Designing a small binder for a ribonuclease P protein

The target is the protein component of ribonuclease P from Phycisphaerae, part of the enzyme that trims the leaders from precursor transfer RNAs. The site spans several strands and their neighboring helices and loops, mixing exposed hydrophobic side chains with lysines and arginines.

Target sequence: MLFSRKARLTSKDDFARMFSEGTRKKSGPLLVYRRENELDRARLGLSVPKRVGNAVVRNLIKRRCREAFRALQHDLPGLDIMVTVRFHSPLPMESYKKLIVDGISK

The starting binder, 79 residues long: QSARLRQALAMMRNTLAFVTGDEKAAAEKIEKLAKGEVPFNVVRAAIMGGDPDADDDDDDDDDPMSPFLRYALEEYLNQ

The two are predicted to dock like this:
Amino acid sequence: MLFSRKARLTSKDDFARMFSEGTRKKSGPLLVYRRENELDRARLGLSVPKRVGNAVVRNLIKRRCREAFRALQHDLPGLDIMVTVRFHSPLPMESYKKLIVDGISK
Amino acid sequence: QSARLRQALAMMRNTLAFVTGDEKAAAEKIEKLAKGEVPFNVVRAAIMGGDPDADDDDDDDDDPMSPFLRYALEEYLNQ
Repeated sequence: MLFSRKARLTSKDDFARMFSEGTRKKSGPLLVYRRENELDRARLGLSVPKRVGNAVVRNLIKRRCREAFRALQHDLPGLDIMVTVRFHSPLPMESYKKLIVDGISK
Repeated sequence: QSARLRQALAMMRNTLAFVTGDEKAAAEKIEKLAKGEVPFNVVRAAIMGGDPDADDDDDDDDDPMSPFLRYALEEYLNQ
């Protein structure tokens, strides 16, 4: 299922603001960066390092994280969210949903 | 400025420590980057996995980590 272009972090300026203004929090195997944005919607950037697994495993994690984000998206304020992961076995979508919620909490 | 440089280096260190699980080694590698003793590609490969000499255009186009890390490096270079 395609991840909406409007829901993606896509510009260098967005990354620059995440870098300078964002906060980070560990949430299980996720490291979650967040920043309030000036939009009326949340956006997700997702990074799965090659050490986590082969392309099949990494794409599975990416898909489940994107599905989790889409399930949250309408309930979130205007946040830019960037997620990276350390090595872990792929989790159910509902687990990533809870981990993302925890990672963006203060 | 100096505060932005420290923030950039801290962000890269924390990311590297998390993904590798070795906080001391991450701190040492970022210190070497700050001194110009190791190139950016080595730090990027340490965070993202893969060959530091590989063309990073082969990475997932949707993966924001490479541009995020390049921004941090640009702040370092514009100190």

The binder meets this site with its first and fourth helices, the backbone at the end of its third helix, and an aspartate-rich loop. All structures and substitution effects here come from computational prediction, not measurement. Each variant is made from the running best and compared with it.

The first variant changes phenylalanine 18 to valine and is predicted to bind far worse. Phe18, in the binder's first helix, rests against the target's Lys26, Pro29, Leu30, Leu31, Val85 and Arg86. With valine, the binder cannot be placed reliably on the target, perhaps because a short, branched side chain cannot cover that patch.

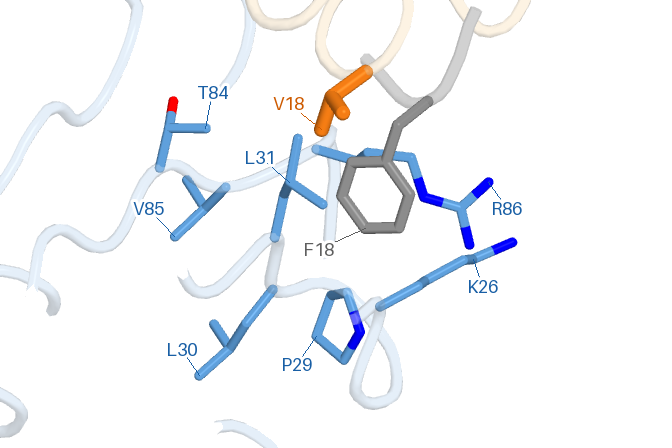
Phenylalanine 18 to valine, with the old side chain in gray, the new one in orange, and target residues including Pro29, Leu31 and Arg86 in blue. In every panel, a dashed line is a polar contact in that particular model; the text counts only contacts that most of the models share.

Changing proline 67 to arginine is expected to help. Both residues touch the target's Phe15 from the fourth helix, but arginine sits near the like-charged target Arg8, and the binder's Asp62 loses its salt bridge to target Arg66. The contacts do not explain the gain, though removing a proline may ease the helix. This becomes the running best.

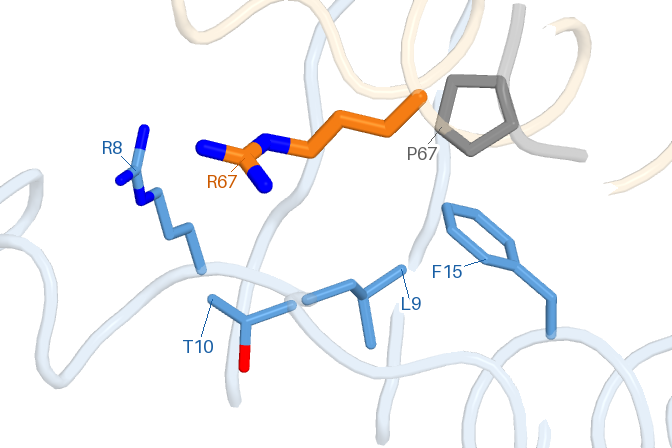
Proline 67 to arginine, beside target Arg8, Thr10 and Phe15.

Together, aspartate 59 to proline, proline 64 to histidine and phenylalanine 68 to glycine are predicted to be very harmful. His64, at the start of the fourth helix, gains hydrogen bonding to the backbone of target Leu46, while loop position 59 has no lasting contact either way. Gly68 hardly reaches the target's Phe15 and Phe19, which the ring had covered. Lost packing and a more flexible helix are plausible causes.

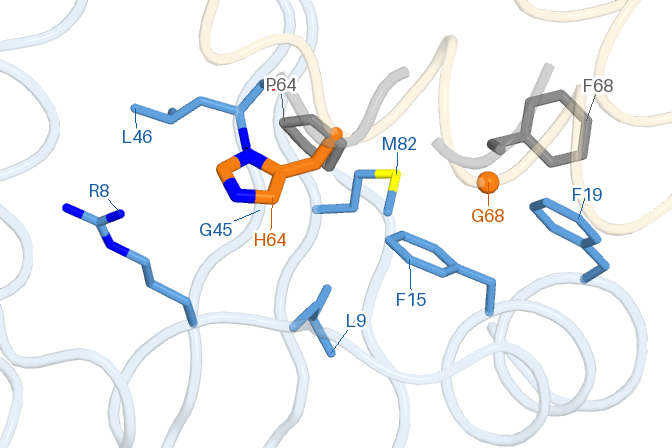
Proline 64 to histidine and phenylalanine 68 to glycine, with target Phe15, Phe19 and Leu46.

A variant combining asparagine 14 to glycine, isoleucine 47 to leucine and arginine 67 to methionine is predicted to bind worse. Leu47 keeps the backbone hydrogen bond to target Arg51, and Met67 still meets target Phe15. Gly14 gives up most of the contact with target Arg24 and may loosen the first helix, although its effect is not isolated.

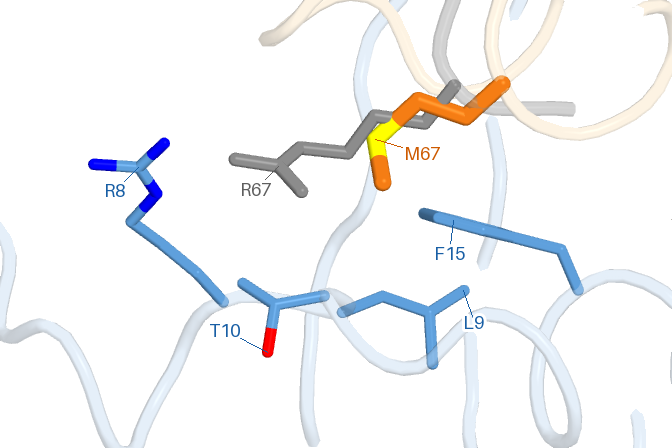
Arginine 67 to methionine, near target Arg8, Thr10 and Phe15.

On its own, methionine 65 to phenylalanine is expected to hurt. This fourth-helix position keeps its contacts with the target's Met82 and Thr84 and adds Tyr33 and Ser47, but the binder's Asp58 loses a salt bridge to target Lys50. The rigid ring may fit less comfortably than flexible methionine, despite touching more of the surface.

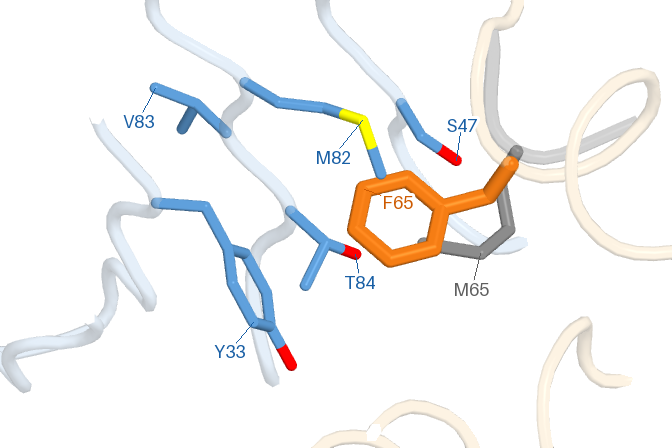
Methionine 65 to phenylalanine, against target Tyr33, Ser47, Met82 and Thr84.

Pairing phenylalanine 18 to leucine with glutamate 74 to tyrosine is expected to hurt badly. No dependable bound arrangement emerges. The pair removes both the ring at 18 and the fourth helix's salt bridge from Glu74 to target Lys12. Given the valine result, hydrophobicity alone may not be enough at 18.

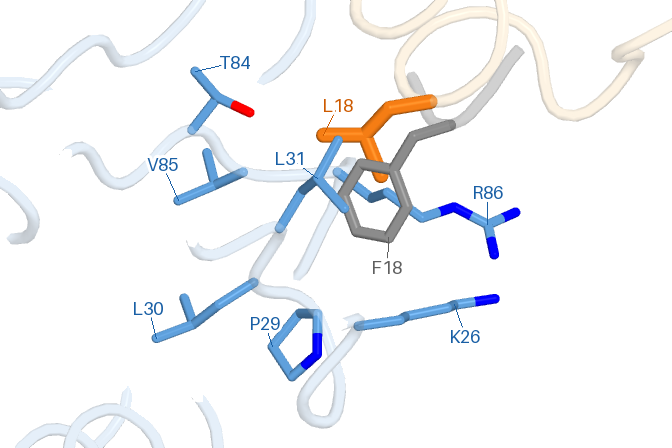
Phenylalanine 18 to leucine, with target Lys26, Pro29, Leu31 and Arg86.

With phenylalanine 18 to histidine, tyrosine 71 to aspartate and glutamate 74 to glutamine, the design is predicted to bind far worse. Its position on the target is again uncertain. Histidine offers a smaller, more polar ring, Asp71 removes the aromatic surface that lay against target Lys12 and Phe15, and Gln74 lacks the charge that paired with that lysine. Any of these could contribute.

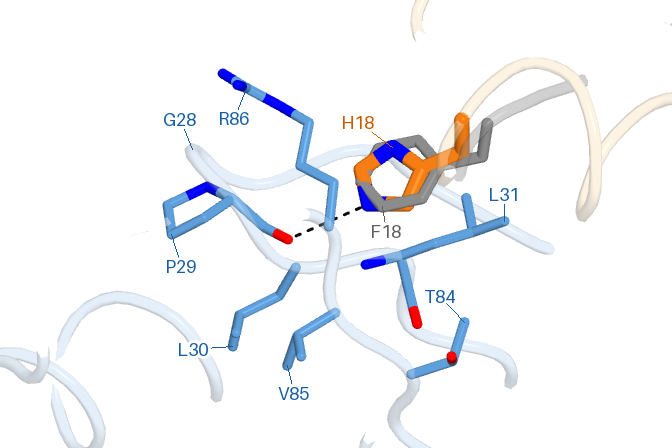
Phenylalanine 18 to histidine, with target Pro29, Leu30, Leu31 and Val85.

The combination of aspartate 58 to glutamate, methionine 65 to phenylalanine and arginine 67 to tyrosine is predicted to be very harmful. Glu58 keeps its charge but not the loop's salt bridge to target Lys50, and Phe65 trades target Thr84 for Ser47. Tyr67 finds no consistent partner, so target Phe15 loses touch with this position, and also with the binder's Tyr71.

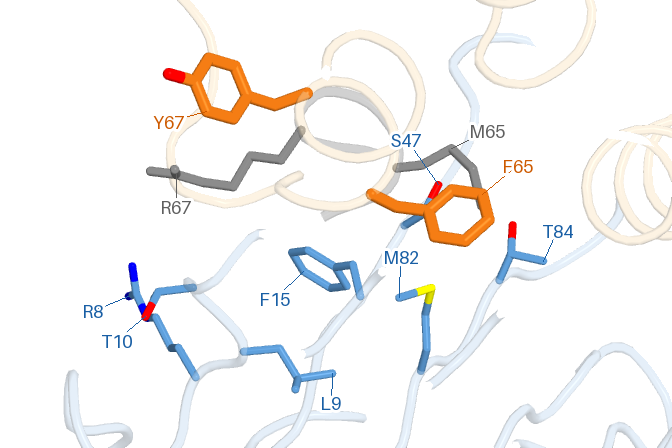
Methionine 65 to phenylalanine and arginine 67 to tyrosine, with target Phe15, Ser47 and Met82.

Aspartate 58 to glutamine alongside methionine 65 to phenylalanine is expected to hurt. Phe65 makes the same contacts as it did alone, and the salt bridge to target Lys50 is again missing. The penalty is milder than in the previous variant, suggesting that Tyr67 or Glu58 added to the damage there.

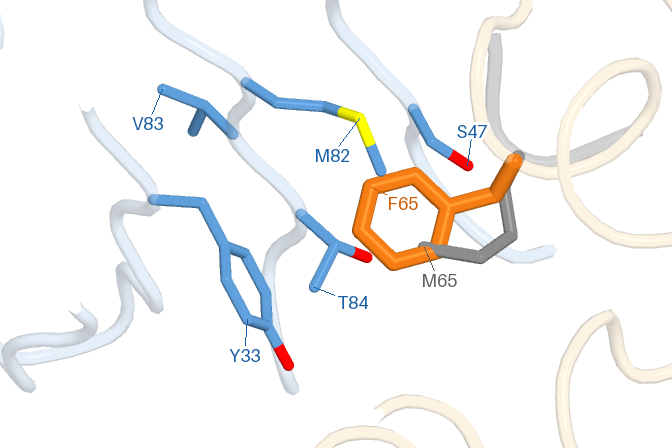
Methionine 65 to phenylalanine, beside target Tyr33, Ser47, Met82 and Thr84.

Changing methionine 11 to arginine, valine 19 to lysine and aspartate 60 to glutamate gives a design predicted to bind far worse. It has no trustworthy placement. Previously, Met11 lay against target Phe19, Tyr33 and Met82, Val19 touched target Arg51, and Asp60 grazed target Lys62. New positive charges on the first helix probably suit neither a hydrophobic patch nor a neighboring arginine.

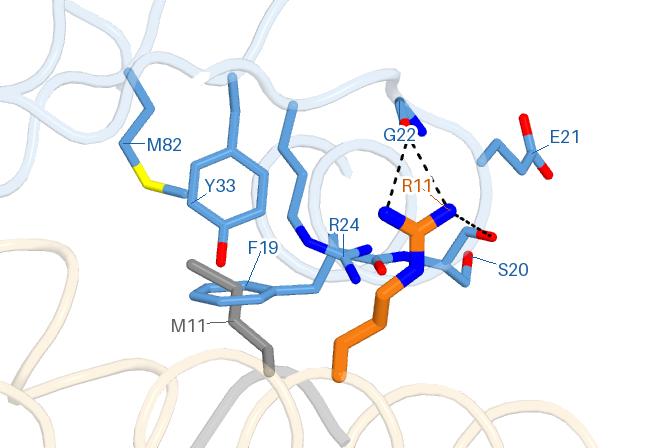
Methionine 11 to arginine, near target Phe19, Arg24, Tyr33 and Met82.

Proline 64 to alanine with arginine 67 to leucine is predicted to be helpful. Unlike proline, alanine has a backbone NH to donate, and Ala64 forms a backbone hydrogen bond with target Leu46 while keeping its packing. Leu67 lies against target Thr10 and Phe15 and removes the positive charge near target Arg8. Either could account for the gain, and both carry forward in the new running best.

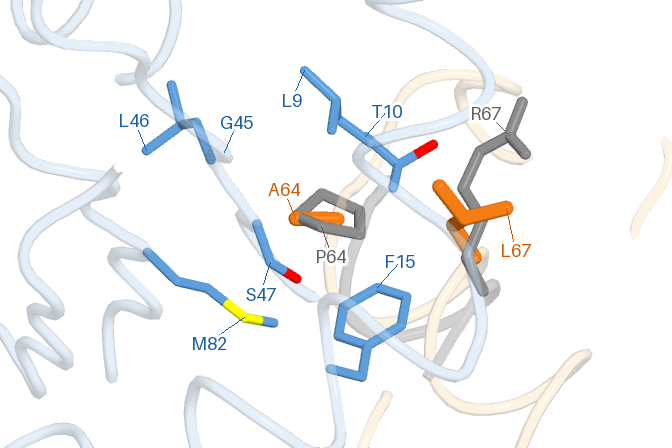
Proline 64 to alanine and arginine 67 to leucine, with target Thr10, Phe15 and Leu46.

Methionine 48 to glutamate plus phenylalanine 68 to valine is predicted to be harmless but no real improvement, so the running best stays. In the third helix, Glu48 loses packing against target Pro49 but keeps the backbone hydrogen bonds to target Lys50 and Arg51. Val68 still reaches target Phe15 and Phe19, suggesting that a smaller hydrophobic side chain can serve here.

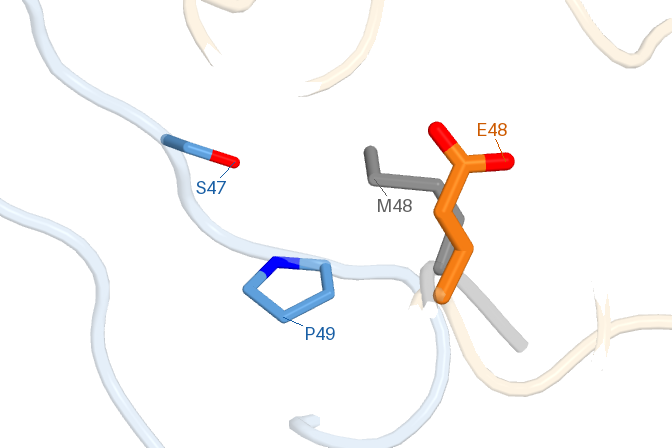
Methionine 48 to glutamate, beside target Ser47 and Pro49.

Alanine 45 to glycine and isoleucine 47 to alanine are together expected to hurt a great deal. Position 45 loses its faint contact with target Arg51, position 47 loses its backbone hydrogen bond to that arginine, and the binder's Val19 parts from it too. Trimming these side chains may unsettle the end of the third helix, which presents its backbone to the target.

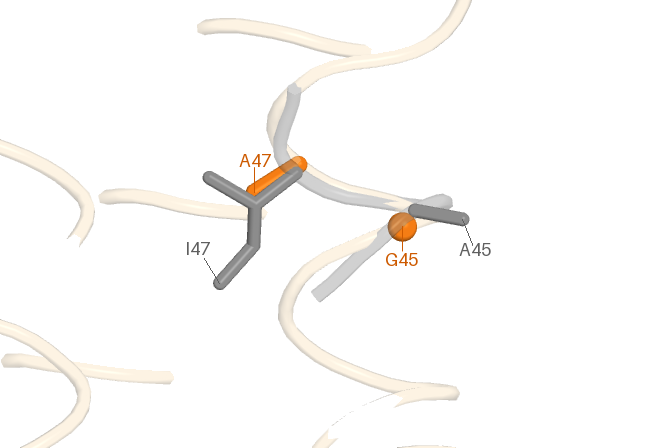
Isoleucine 47 to alanine and alanine 45 to glycine, with no target residue near enough to be drawn.

Changing glutamine 7 to tryptophan is predicted to leave binding about the same. This first-helix position keeps its contact with target Ser20 and adds target Phe19. The extra surface brings no clear benefit, and the substitution is not kept.

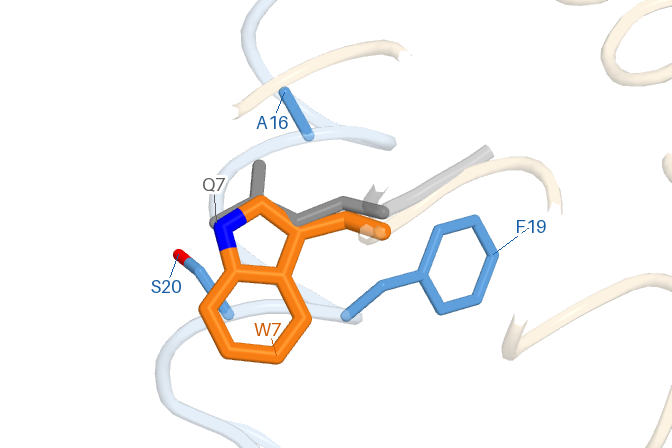
Glutamine 7 to tryptophan, near target Ala16, Phe19 and Ser20.

A variant with glutamine 7 to leucine, methionine 11 to histidine and alanine 64 to tyrosine is predicted to bind better. Leu7 stays against target Ser20, while His11 gives up target Met82 and gains a hydrogen bond to target Tyr33. Tyr64 retains the backbone bond to target Leu46, extends to the target's Phe15 and Ser47, and hydrogen bonds to its Thr84. Rings with polar groups seem to suit this mixed surface, though the credit cannot be divided. All three substitutions enter the running best.

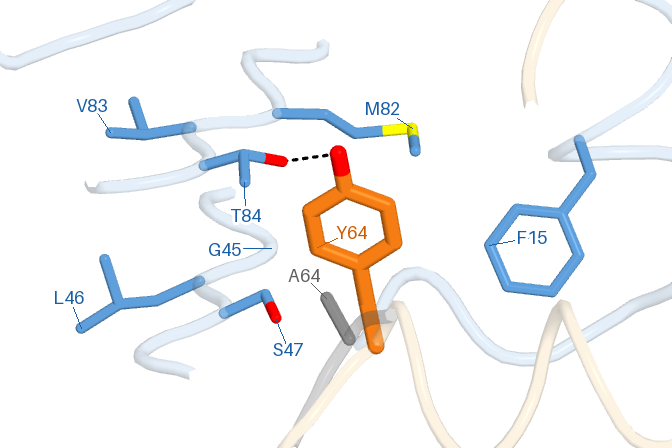
Alanine 64 to tyrosine, among target Phe15, Leu46, Ser47, Met82 and Thr84.

Asparagine 14 to glutamate with aspartate 59 to serine is predicted to be harmful. Glu14 gains a salt bridge to target Arg24 and a hydrogen bond to target Tyr33, but Ser59 drops the salt bridge that Asp59 now makes with target Lys50. The loop's charge may be worth more than the new contacts.

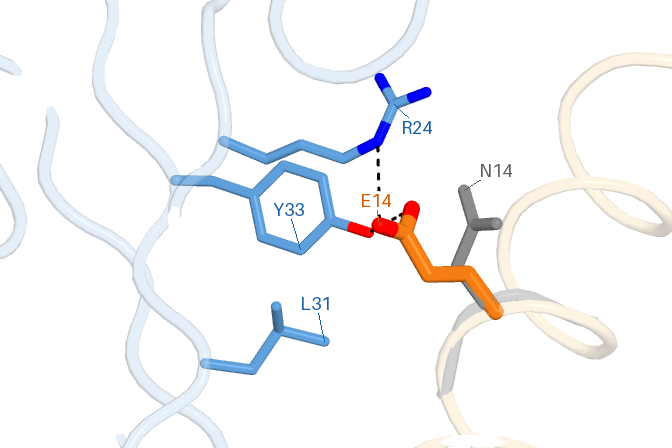
Asparagine 14 to glutamate, with target Arg24, Leu31 and Tyr33.

Histidine 11 to phenylalanine, glycine 49 to phenylalanine and tyrosine 71 to tryptophan are jointly expected to hurt. Phe11 cannot hydrogen bond to target Tyr33, and Trp71 reaches target Ala16 and Phe19 but loses tyrosine's hydrogen bond to the backbone of target Thr10. In the loop after the third helix, Phe49 only brushes the target, as glycine did, and the binder's nearby Ile47 loses its backbone bond to target Arg51.

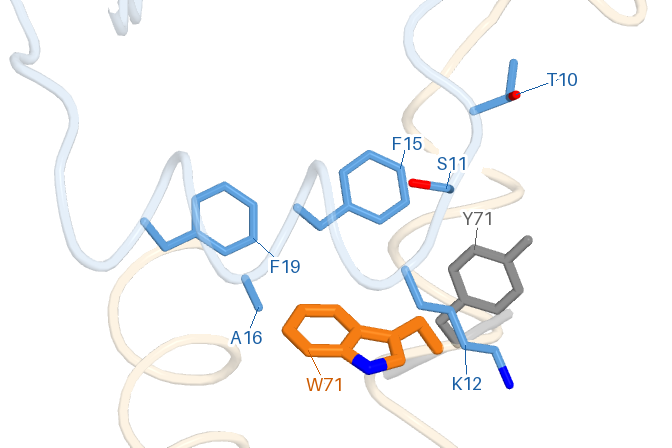
Tyrosine 71 to tryptophan, beside target Thr10, Lys12, Phe15 and Phe19.

With glycine 49 to glutamate and tyrosine 71 to tryptophan, the design is predicted to bind worse. Trp71 makes the same trade as before. Glu49 leans on target Lys50, but the binder's Ile47 and Met48 lose their backbone bonds to target Arg51. Glycine may allow a turn that other residues disturb, though neither variant separates this from the tryptophan's effect.

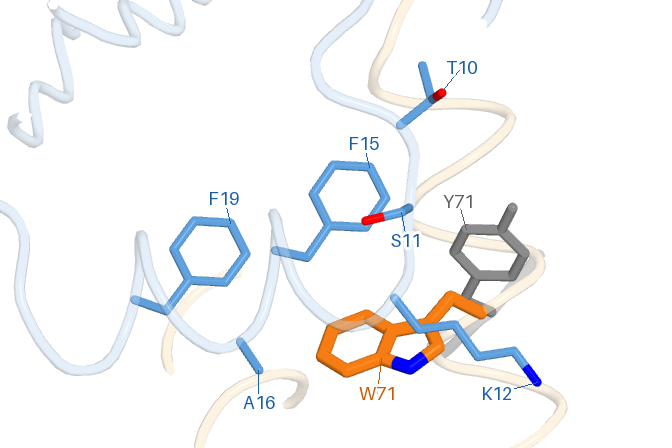
Tyrosine 71 to tryptophan, with target Thr10, Ser11, Lys12 and Ala16.

The best design overall carries glutamine 7 to leucine, methionine 11 to histidine, proline 64 to tyrosine and proline 67 to leucine. It is predicted to bind far better than the start, with a confidently modelled interface.

Final sequence: QSARLRLALAHMRNTLAFVTGDEKAAAEKIEKLAKGEVPFNVVRAAIMGGDPDADDDDDDDDDYMSLFLRYALEEYLNQ

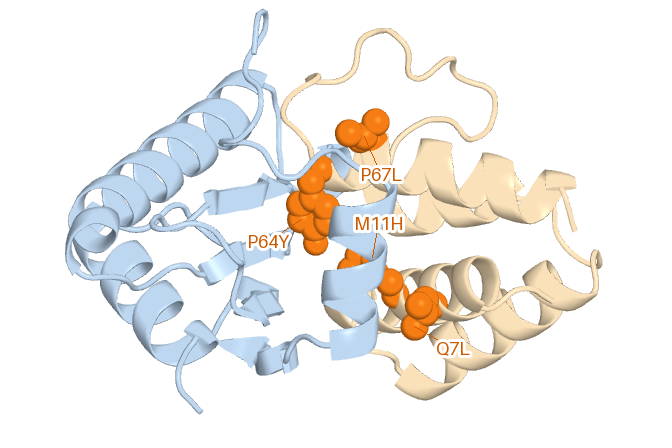
The final complex, with the target in pale blue, the binder in pale orange and the side chains that differ from the start as orange spheres.

Against this target, the predictions favor hydrophobic packing supported by hydrogen bonds. On the binder's first helix, that means phenylalanine at 18 for the patch around target Leu31, and histidine or methionine at 11 against target Phe19 and Tyr33. On the fourth helix, the favored combination has tyrosine at 64, with its backbone free to pair with target Leu46, flexible methionine at 65, leucine at 67, a hydrophobic side chain at 68 and tyrosine at 71. Around these, the binder's acidic Asp59, Asp60, Asp62 and Glu74 meet the target's positive charges, while the backbone of positions 46 to 48 holds target Lys50 and Arg51.

The predictions argue most directly against giving up Phe18, placing phenylalanine at 65 or keeping proline at 67. With less certainty, because the substitutions came in groups, they also disfavor positive charges at 11 and 19, glycine within the contacting helices, tryptophan at 71, and changes at 45, 47 or 49 that disturb the backbone's hold on target Arg51.